An arginine on one of the target's helices is the most distinctive residue of this site: in the starting model, a cluster of binder glutamates surrounds it, right beside a patch of aromatic side chains. The target is a STAS/SEC14 domain-containing protein from Bacillales, possibly a single domain of it, and the binder is an 83-residue helical minibinder. All structures here are computer models, and every effect on binding is predicted by scoring them rather than measured.

Target sequence: MDKTNNLSTVKEHDLVITHLTGNISVDDVNHWYDDFISVCQPLLDNGQKFKLLVNRLPYQAEHFTVQKTWREKFFNDSLLKQCNAIAFVIESGDVMSHLKETYTSEKVQFFNDYSEAHQWITNFTAS

Starting binder: SRLFRLLRRLIREAREELEEASKLPPEDFEMFLKVFLIFIREEIEQIVLEEIDPDDPERRARIKADVKDIIYDMPLDVRRRRQ

Predicted starting complex, target first:
């Protein structure tokens, strides 16, 4: 894997693809978010629903405050209300399997492979 | 200890955020839960990694297990108060 961090976001019609990969600092999260929200802002301004692919593979936080910063920025009320599907590409774990079994939302899915996530979100159709 | 202060603060913050999110329609709350609890778990694991000596893997495992129990119970407690 390239050791350069990837903090990029692109939009393809109603699909927003965002990357937060590498060894991530608080400054990286802030830079990532500024770009991410600038891509999402036209959709938010129009009240337009969209699909979201979040790539965090590979991902390592420099410090636990990185995780706190990420959580505070991502759980924006307007953003989540306008997402009709989210695919996360992250490392698998036991908690992830438990959450899938316990919480059945079809709008949020977890993957440990980017190509599978991309295929799923691309094919997702909101009712 | 610093470890326990950090974990208590995080658990309190998470519970407050879950209580606010529980006001959402049930389907939206479940979407929130799937995403939120992964992030909370990741933050806890990072705190444990940073605060517990890597030469004490048994303590790391015990703290992670205790925190896992707290994580699994938290959404159920919030749901019960909303019913």
């Amino acid at each position: 894997m390239d050791k350069t961090n990837n903090l990029s976001t692109v939009k393809e019609h109603d699909l927003v693809i965002t990357h937060l990969t590498g060894n991530i600092s608080v400054d990286d999260v802030n830079h990532w978010y500024d770009d991410f929200i600038s891509v999402c802002q036209p959709l938010l301004d129009n009240g337009q629903k969209f699909k979201l692919l979040v790539n965090r593979l590979p991902y390592q936080a420099e410090h636990f405050t990185v995780q706190k910063t990420w959580r505070e920025k991502f759980f924006n009320d307007s953003l989540l209300k306008q997402c009709n599907a989210i695919a996360f590409v992250i490392e698998s774990g036991d908690v992830m399997s438990h959450l899938k079994e316990t919480y059945t939302s079809e709008k949020v899915q977890f993957f440990n492979d980017y190509s599978e996530a991309h295929q799923w979100i691309t094919n997702f159709t909101a009712s | 200890s610093r470890l326990f202060r950090l974990l208590r603060r995080l658990i309190r913050e998470a519970r407050e955020e879950l209580e606010e999110a529980s006001k959402l329609p049930p389907e939206d709350f479940e979407m929130f839960l799937k995403v939120f609890l992964i992030f909370i778990r990741e933050e806890i694991e990072q705190i444990v990694l940073e605060e517990i000596d890597p030469d004490d893997p048994e303590r790391r495992a015990r703290i992670k297990a205790d925190v896992k129990d707290i994580i699994y119970d938290m959404p159920l407690d919030v749901r019960r108060r909303r019913q």

That arginine is target R71, paired with binder E13, E17 and E43. The binder's second helix supplies most of the interface, running from target K107, past F75 and F88, to F64. Each step makes substitutions in the parent, the best design so far, and is judged against it.

## Step 1: positions 30 and 37

E30A with L37H leaves predicted binding about the same. Binder A30 gives up the glutamate's hydrogen bond to the backbone of target T104, while H37 rests on target L99 as the leucine did. The bond may be dispensable, or new contacts elsewhere, such as binder K68 pairing with target D94, may offset its loss. The parent stays.

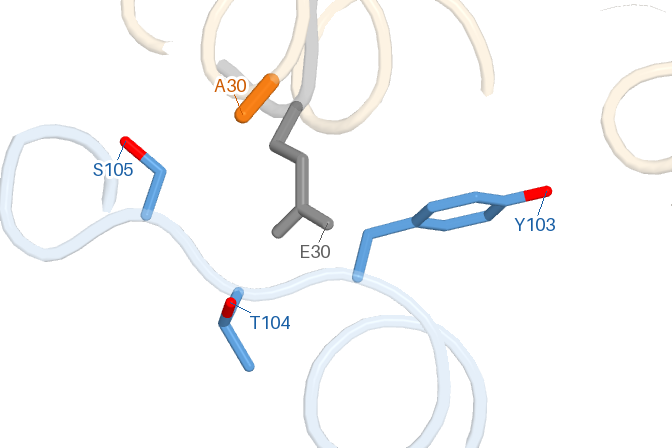
E30A near target Y103, T104 and S105, with the old side chain gray, the new one orange and target residues blue. Throughout, dashed lines are the polar contacts of just the one model drawn; only those that persist from model to model count as bonds in the text.

## Step 2: positions 13, 30 and 50

Together, E13D, E30D and E50L are predicted to weaken binding. The shorter binder D13 still pairs with target K68 but not R71, and D30 loses the bond to target T104. Binder L50 lies against target H63 and F64 but cannot accept the glutamate's hydrogen bonds to the H63 side chain and F64 backbone. Any of these losses could contribute, and none of the substitutions is kept.

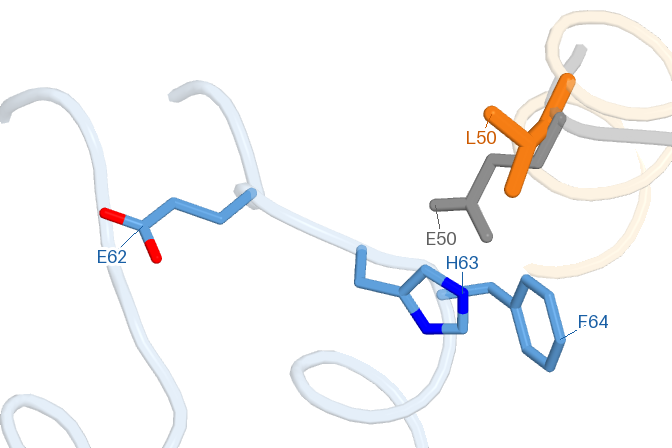
E50L beside target E62, H63 and F64.

## Step 3: positions 13 and 36

With E13R and F36Y, the predicted effect is neutral. Binder Y36 keeps an aromatic ring against target F75. Binder R13 forfeits the salt bridges to target K68 and R71, which suggests they are not essential, unless the tyrosine compensates. The parent is unchanged.

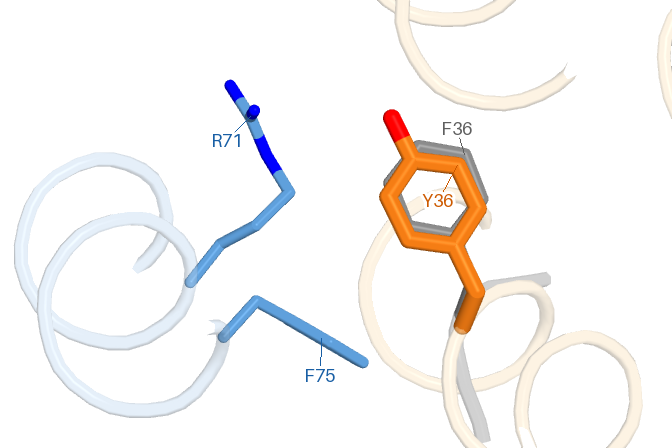
F36Y with target R71 and F75.

## Step 4: positions 6 and 36

L6Q plus F36Q gives a far poorer predicted binder, and the pair is dropped. The model cannot place it on the target with confidence, so there are no new contacts to read. In the parent, binder L6 covers target F64 and binder F36 meets target F75. Polar amides plausibly suit these aromatic surfaces badly, though the two effects cannot be separated.

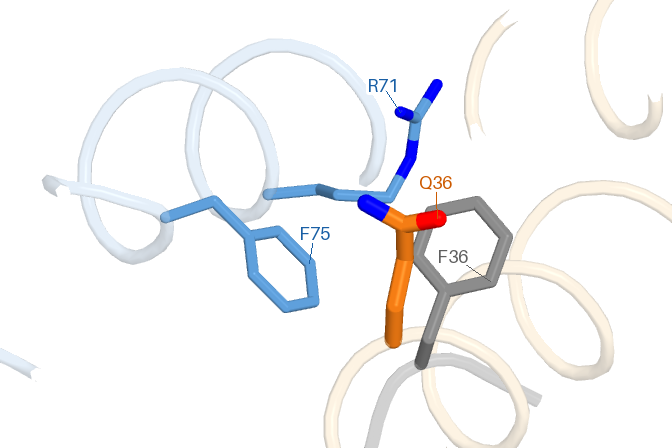
F36Q and target residues R71 and F75.

## Step 5: position 75

P75A is predicted to strengthen binding. This binder position, in the third helix, only grazes target Y103 before and after. Its neighbours do change: binder L76 and R79 now lie against Y103, and R79 hydrogen-bonds to the backbone of target T102. Proline lacks the backbone NH that a helix uses for hydrogen bonding, so alanine may let this segment settle closer to the target. This design becomes the parent.

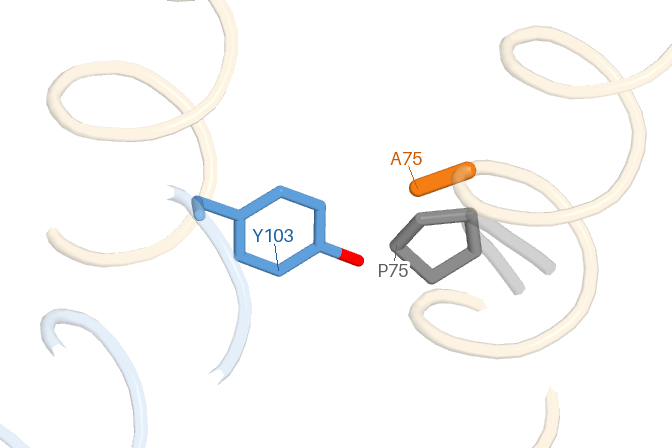
P75A near target Y103.

## Step 6: positions 27, 39 and 40

The combination of E27V, F39Y and I40L is far inferior by the score. Binder V27 loses a salt bridge to target K107, and L40 hardly reaches target R71. Binder F39 sits among target W70, F74, F75 and F88; Y39 loses F74 and touches R56. A hydroxyl may be costly in this largely nonpolar pocket, but it is not tested alone. The parent stands.

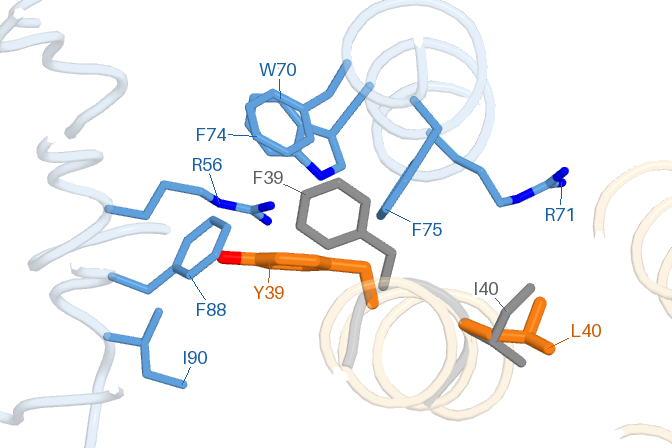
F39Y and I40L among target R56, W70, R71, F74, F75, F88 and I90.

## Step 7: positions 17, 36 and 50

E17L, F36Y and E50D make a poorer predicted binder. Binder L17 gives up the salt bridge to target R71. Binder D50 keeps the bond to the backbone of target F64 but loses the one to H63, perhaps for lack of reach. Since Y36 preserves its contacts and was tolerated in step 3, the changes to the glutamates are likelier causes. Nothing carries forward.

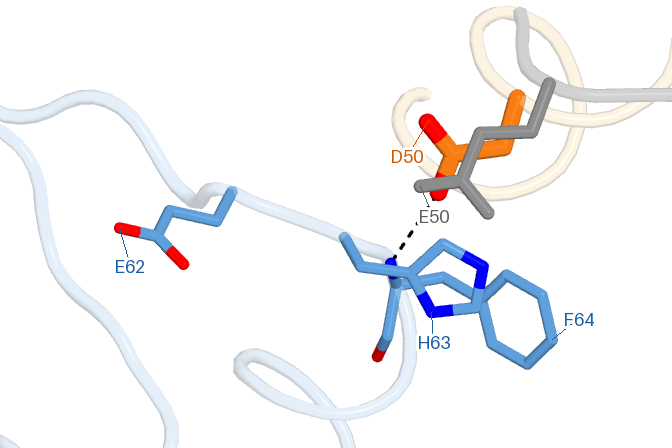
E50D next to target E62, H63 and F64.

## Step 8: positions 68 and 72

For K68R with Y72F, the predicted effect is positive. Binder position 68 makes no lasting target contact as either lysine or arginine. Binder Y72 only skims the target in the parent, whereas F72 rests on target H98 and L99. Removing the hydroxyl may let the ring fit this surface more closely, although R68 could also contribute indirectly. Both substitutions enter the parent.

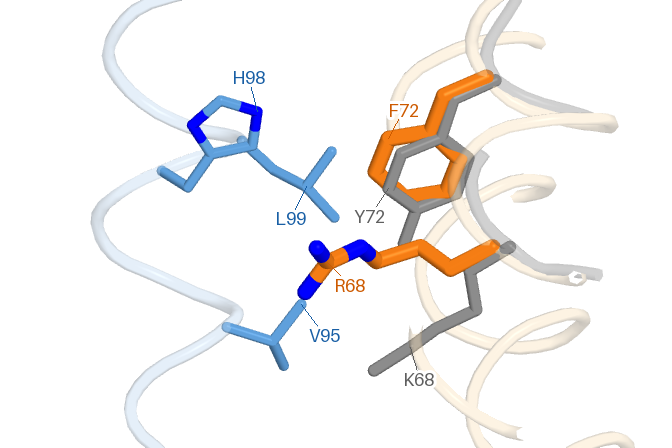
Y72F and K68R, with target V95, H98 and L99.

## Step 9: positions 10, 50 and 72

L10Y, E50T and F72M are predicted to weaken binding sharply. Binder Y10 gains contact with target F64, but the short T50 loses its predecessor's hydrogen bonds and most of its packing. Binder M72 leaves target H98 and L99 for Y103, and binder E13 loses its bridge to target R71. The cost may be spread over several regions, and the parent is retained.

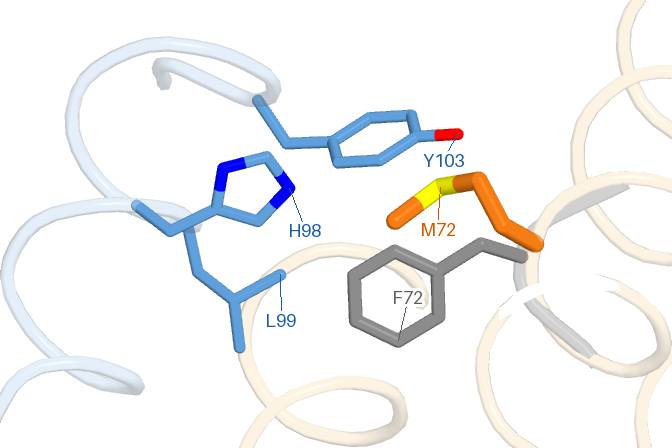
F72M with target H98, L99 and Y103.

## Step 10: positions 24, 28 and 50

A design carrying L24H, D28Q and E50L is inferior by the score. Binder H24 adds a hydrogen bond to target D77, and Q28 settles against target L80 and K81. Binder L50 again touches target H63 and F64 without bonding to them. That loss may outweigh the additions, a reminder that new contacts need not improve a design. All three are set aside.

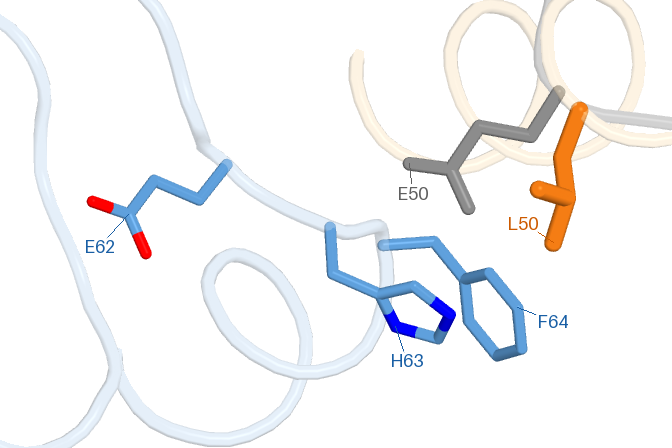
E50L alongside target E62, H63 and F64.

## Step 11: positions 42 and 50

Pairing E42D with E50T has a negative predicted effect. Binder D42 holds the salt bridge to target R56 but loses the hydrogen bond to Q67. Binder T50 touches target F64 with no hydrogen bonds. Each replacement of E50 so far has lost the bond to target H63 and come in a poorer design, which implicates this glutamate without isolating it. The parent remains.

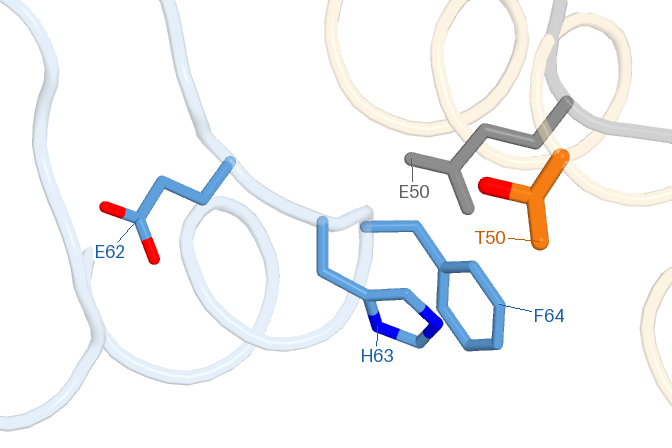
E50T beside target E62, H63 and F64.

## Step 12: positions 9, 34 and 37

R9E, K34Q and L37W are predicted to weaken binding. Binder position 9 stays clear of the target, and W37 meets the same target residues as the leucine, L99 and Y103. The clearest change is at binder K34, which lies along target Y103, V108 and F110 and bonds to the backbone of S105 and V108. The shorter, uncharged Q34 loses those bonds and the aromatic contacts, plausibly explaining the decline. This set is discarded.

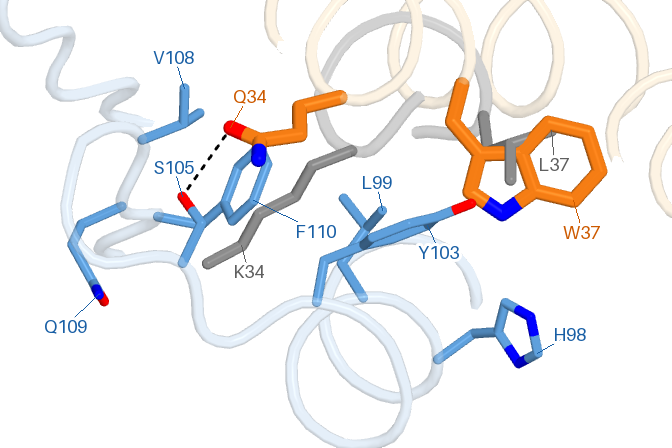
K34Q and L37W with target H98, L99, Y103, S105, V108, Q109 and F110.

## Step 13: position 42

E42A makes little difference to predicted binding. Binder A42 loses both the salt bridge to target R56 and the hydrogen bond to Q67. These interactions apparently add little overall, perhaps because they only repay the cost of stripping water from the glutamate. The result also points to E50T as the likelier problem in step 11. The parent keeps E42.

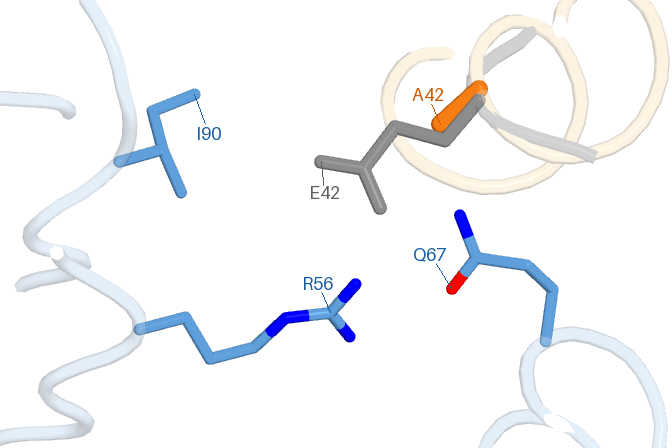
E42A near target R56, Q67 and I90.

## Step 14: position 27

On its own, E27R yields a poorer predicted binder. Binder R27 finds hydrogen bonds to the backbone of target L80 and C83, but the salt bridge to target K107 gives way to a close approach of positive charges. Lost attraction and added repulsion probably outweigh the new bonds; the valine in step 6 also lost this bridge. E27 stays.

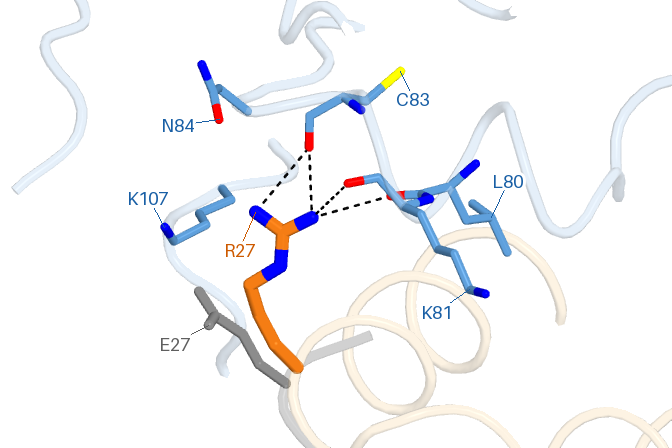
E27R among target L80, K81, C83, N84 and K107.

## Step 15: positions 42 and 43

With E42R and E43D, the predicted effect is strongly negative. Binder R42 no longer pairs with target R56, reaching instead to I90 and the backbone of E91. Binder D43 keeps its bridge to target R71 but loses contact with K68, and binder E13 loses its own bridge to R71. Because alanine is tolerated at 42, the missing R56 bridge is an unlikely explanation. Added bulk and positive charge, or the shortening at 43, fit better. Neither is adopted.

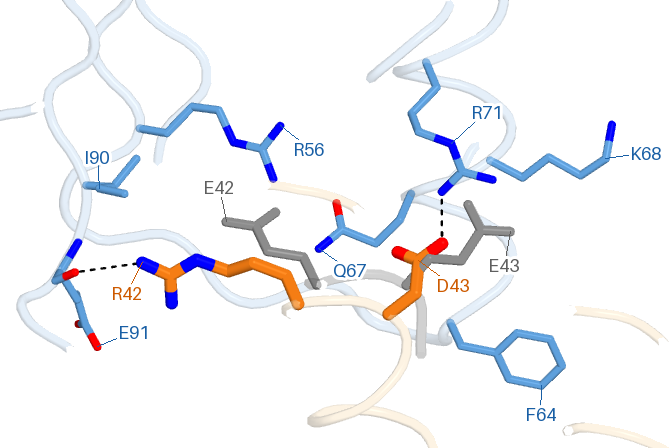
E43D and E42R with target R56, F64, Q67, K68, R71, I90 and E91.

## Step 16: positions 35, 36 and 76

V35A, F36Y and L76V together are superior by the score. Binder A35 keeps contact with target F75 and F88 but loses F74 and V108. Y36 still meets target R71 and F75, and V76 just brushes target Y103. Elsewhere, binder L24 gains contact with target D77, and binder K34 with target S105. Alanine favors helices and may ease the fit, but the contacts do not clearly explain the gain or assign it to one substitution. All three are kept.

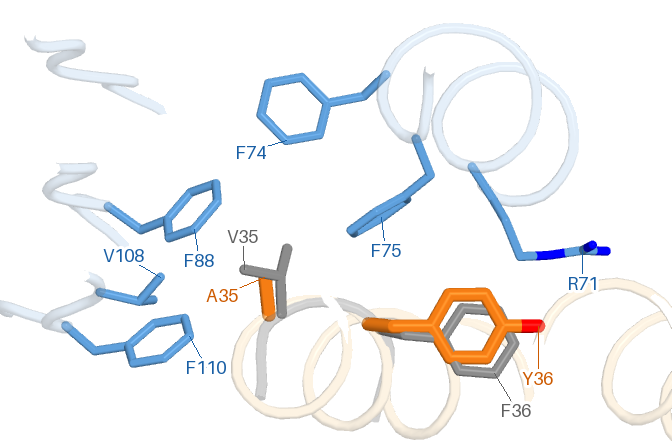
V35A and F36Y against target R71, F74, F75, F88, V108 and F110.

## The resulting design

The step 16 design is the best overall, carrying V35A, F36Y, K68R, Y72F, P75A and L76V. It is a far better predicted binder than the start, and its interface is modelled with confidence.

Final binder: SRLFRLLRRLIREAREELEEASKLPPEDFEMFLKAYLIFIREEIEQIVLEEIDPDDPERRARIKADVRDIIFDMAVDVRRRRQ

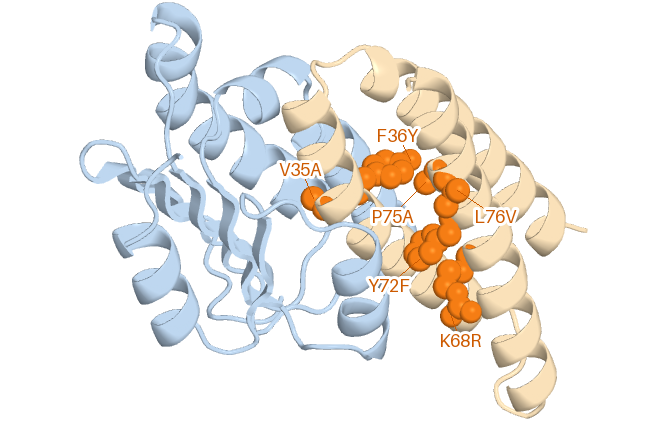
The final complex, with the target pale blue, the binder pale orange and side chains that differ from the start as orange spheres.

## What this target wants

The predictions favor a nonpolar core on the binder's second helix: F39 against target W70, F75 and F88, I38 against target M96, L99 and F110, and phenylalanine or tyrosine at 36 against target F75. Alanine suffices at 35. Binder L6 and I47 cover target F64. On the third helix, the predictions favor alanine over proline at 75 and, less certainly, phenylalanine at 72 against target L99.

Around that core, they favor binder E27 opposite target K107, E50 at target H63 and F64, and K34 reaching the backbone of target S105 and V108. Only E27 among these is tested alone. Acidic partners for target R71 persist at binder 13, 17 and 43, although the bridges made by E13 and E42 appear dispensable.

The clearest thing to avoid is positive charge at binder position 27. Combined substitutions also argue against glutamine at 6 and 36, tyrosine at 39, arginine at 42 with aspartate at 43, and shorter or nonpolar replacements for K34 and E50.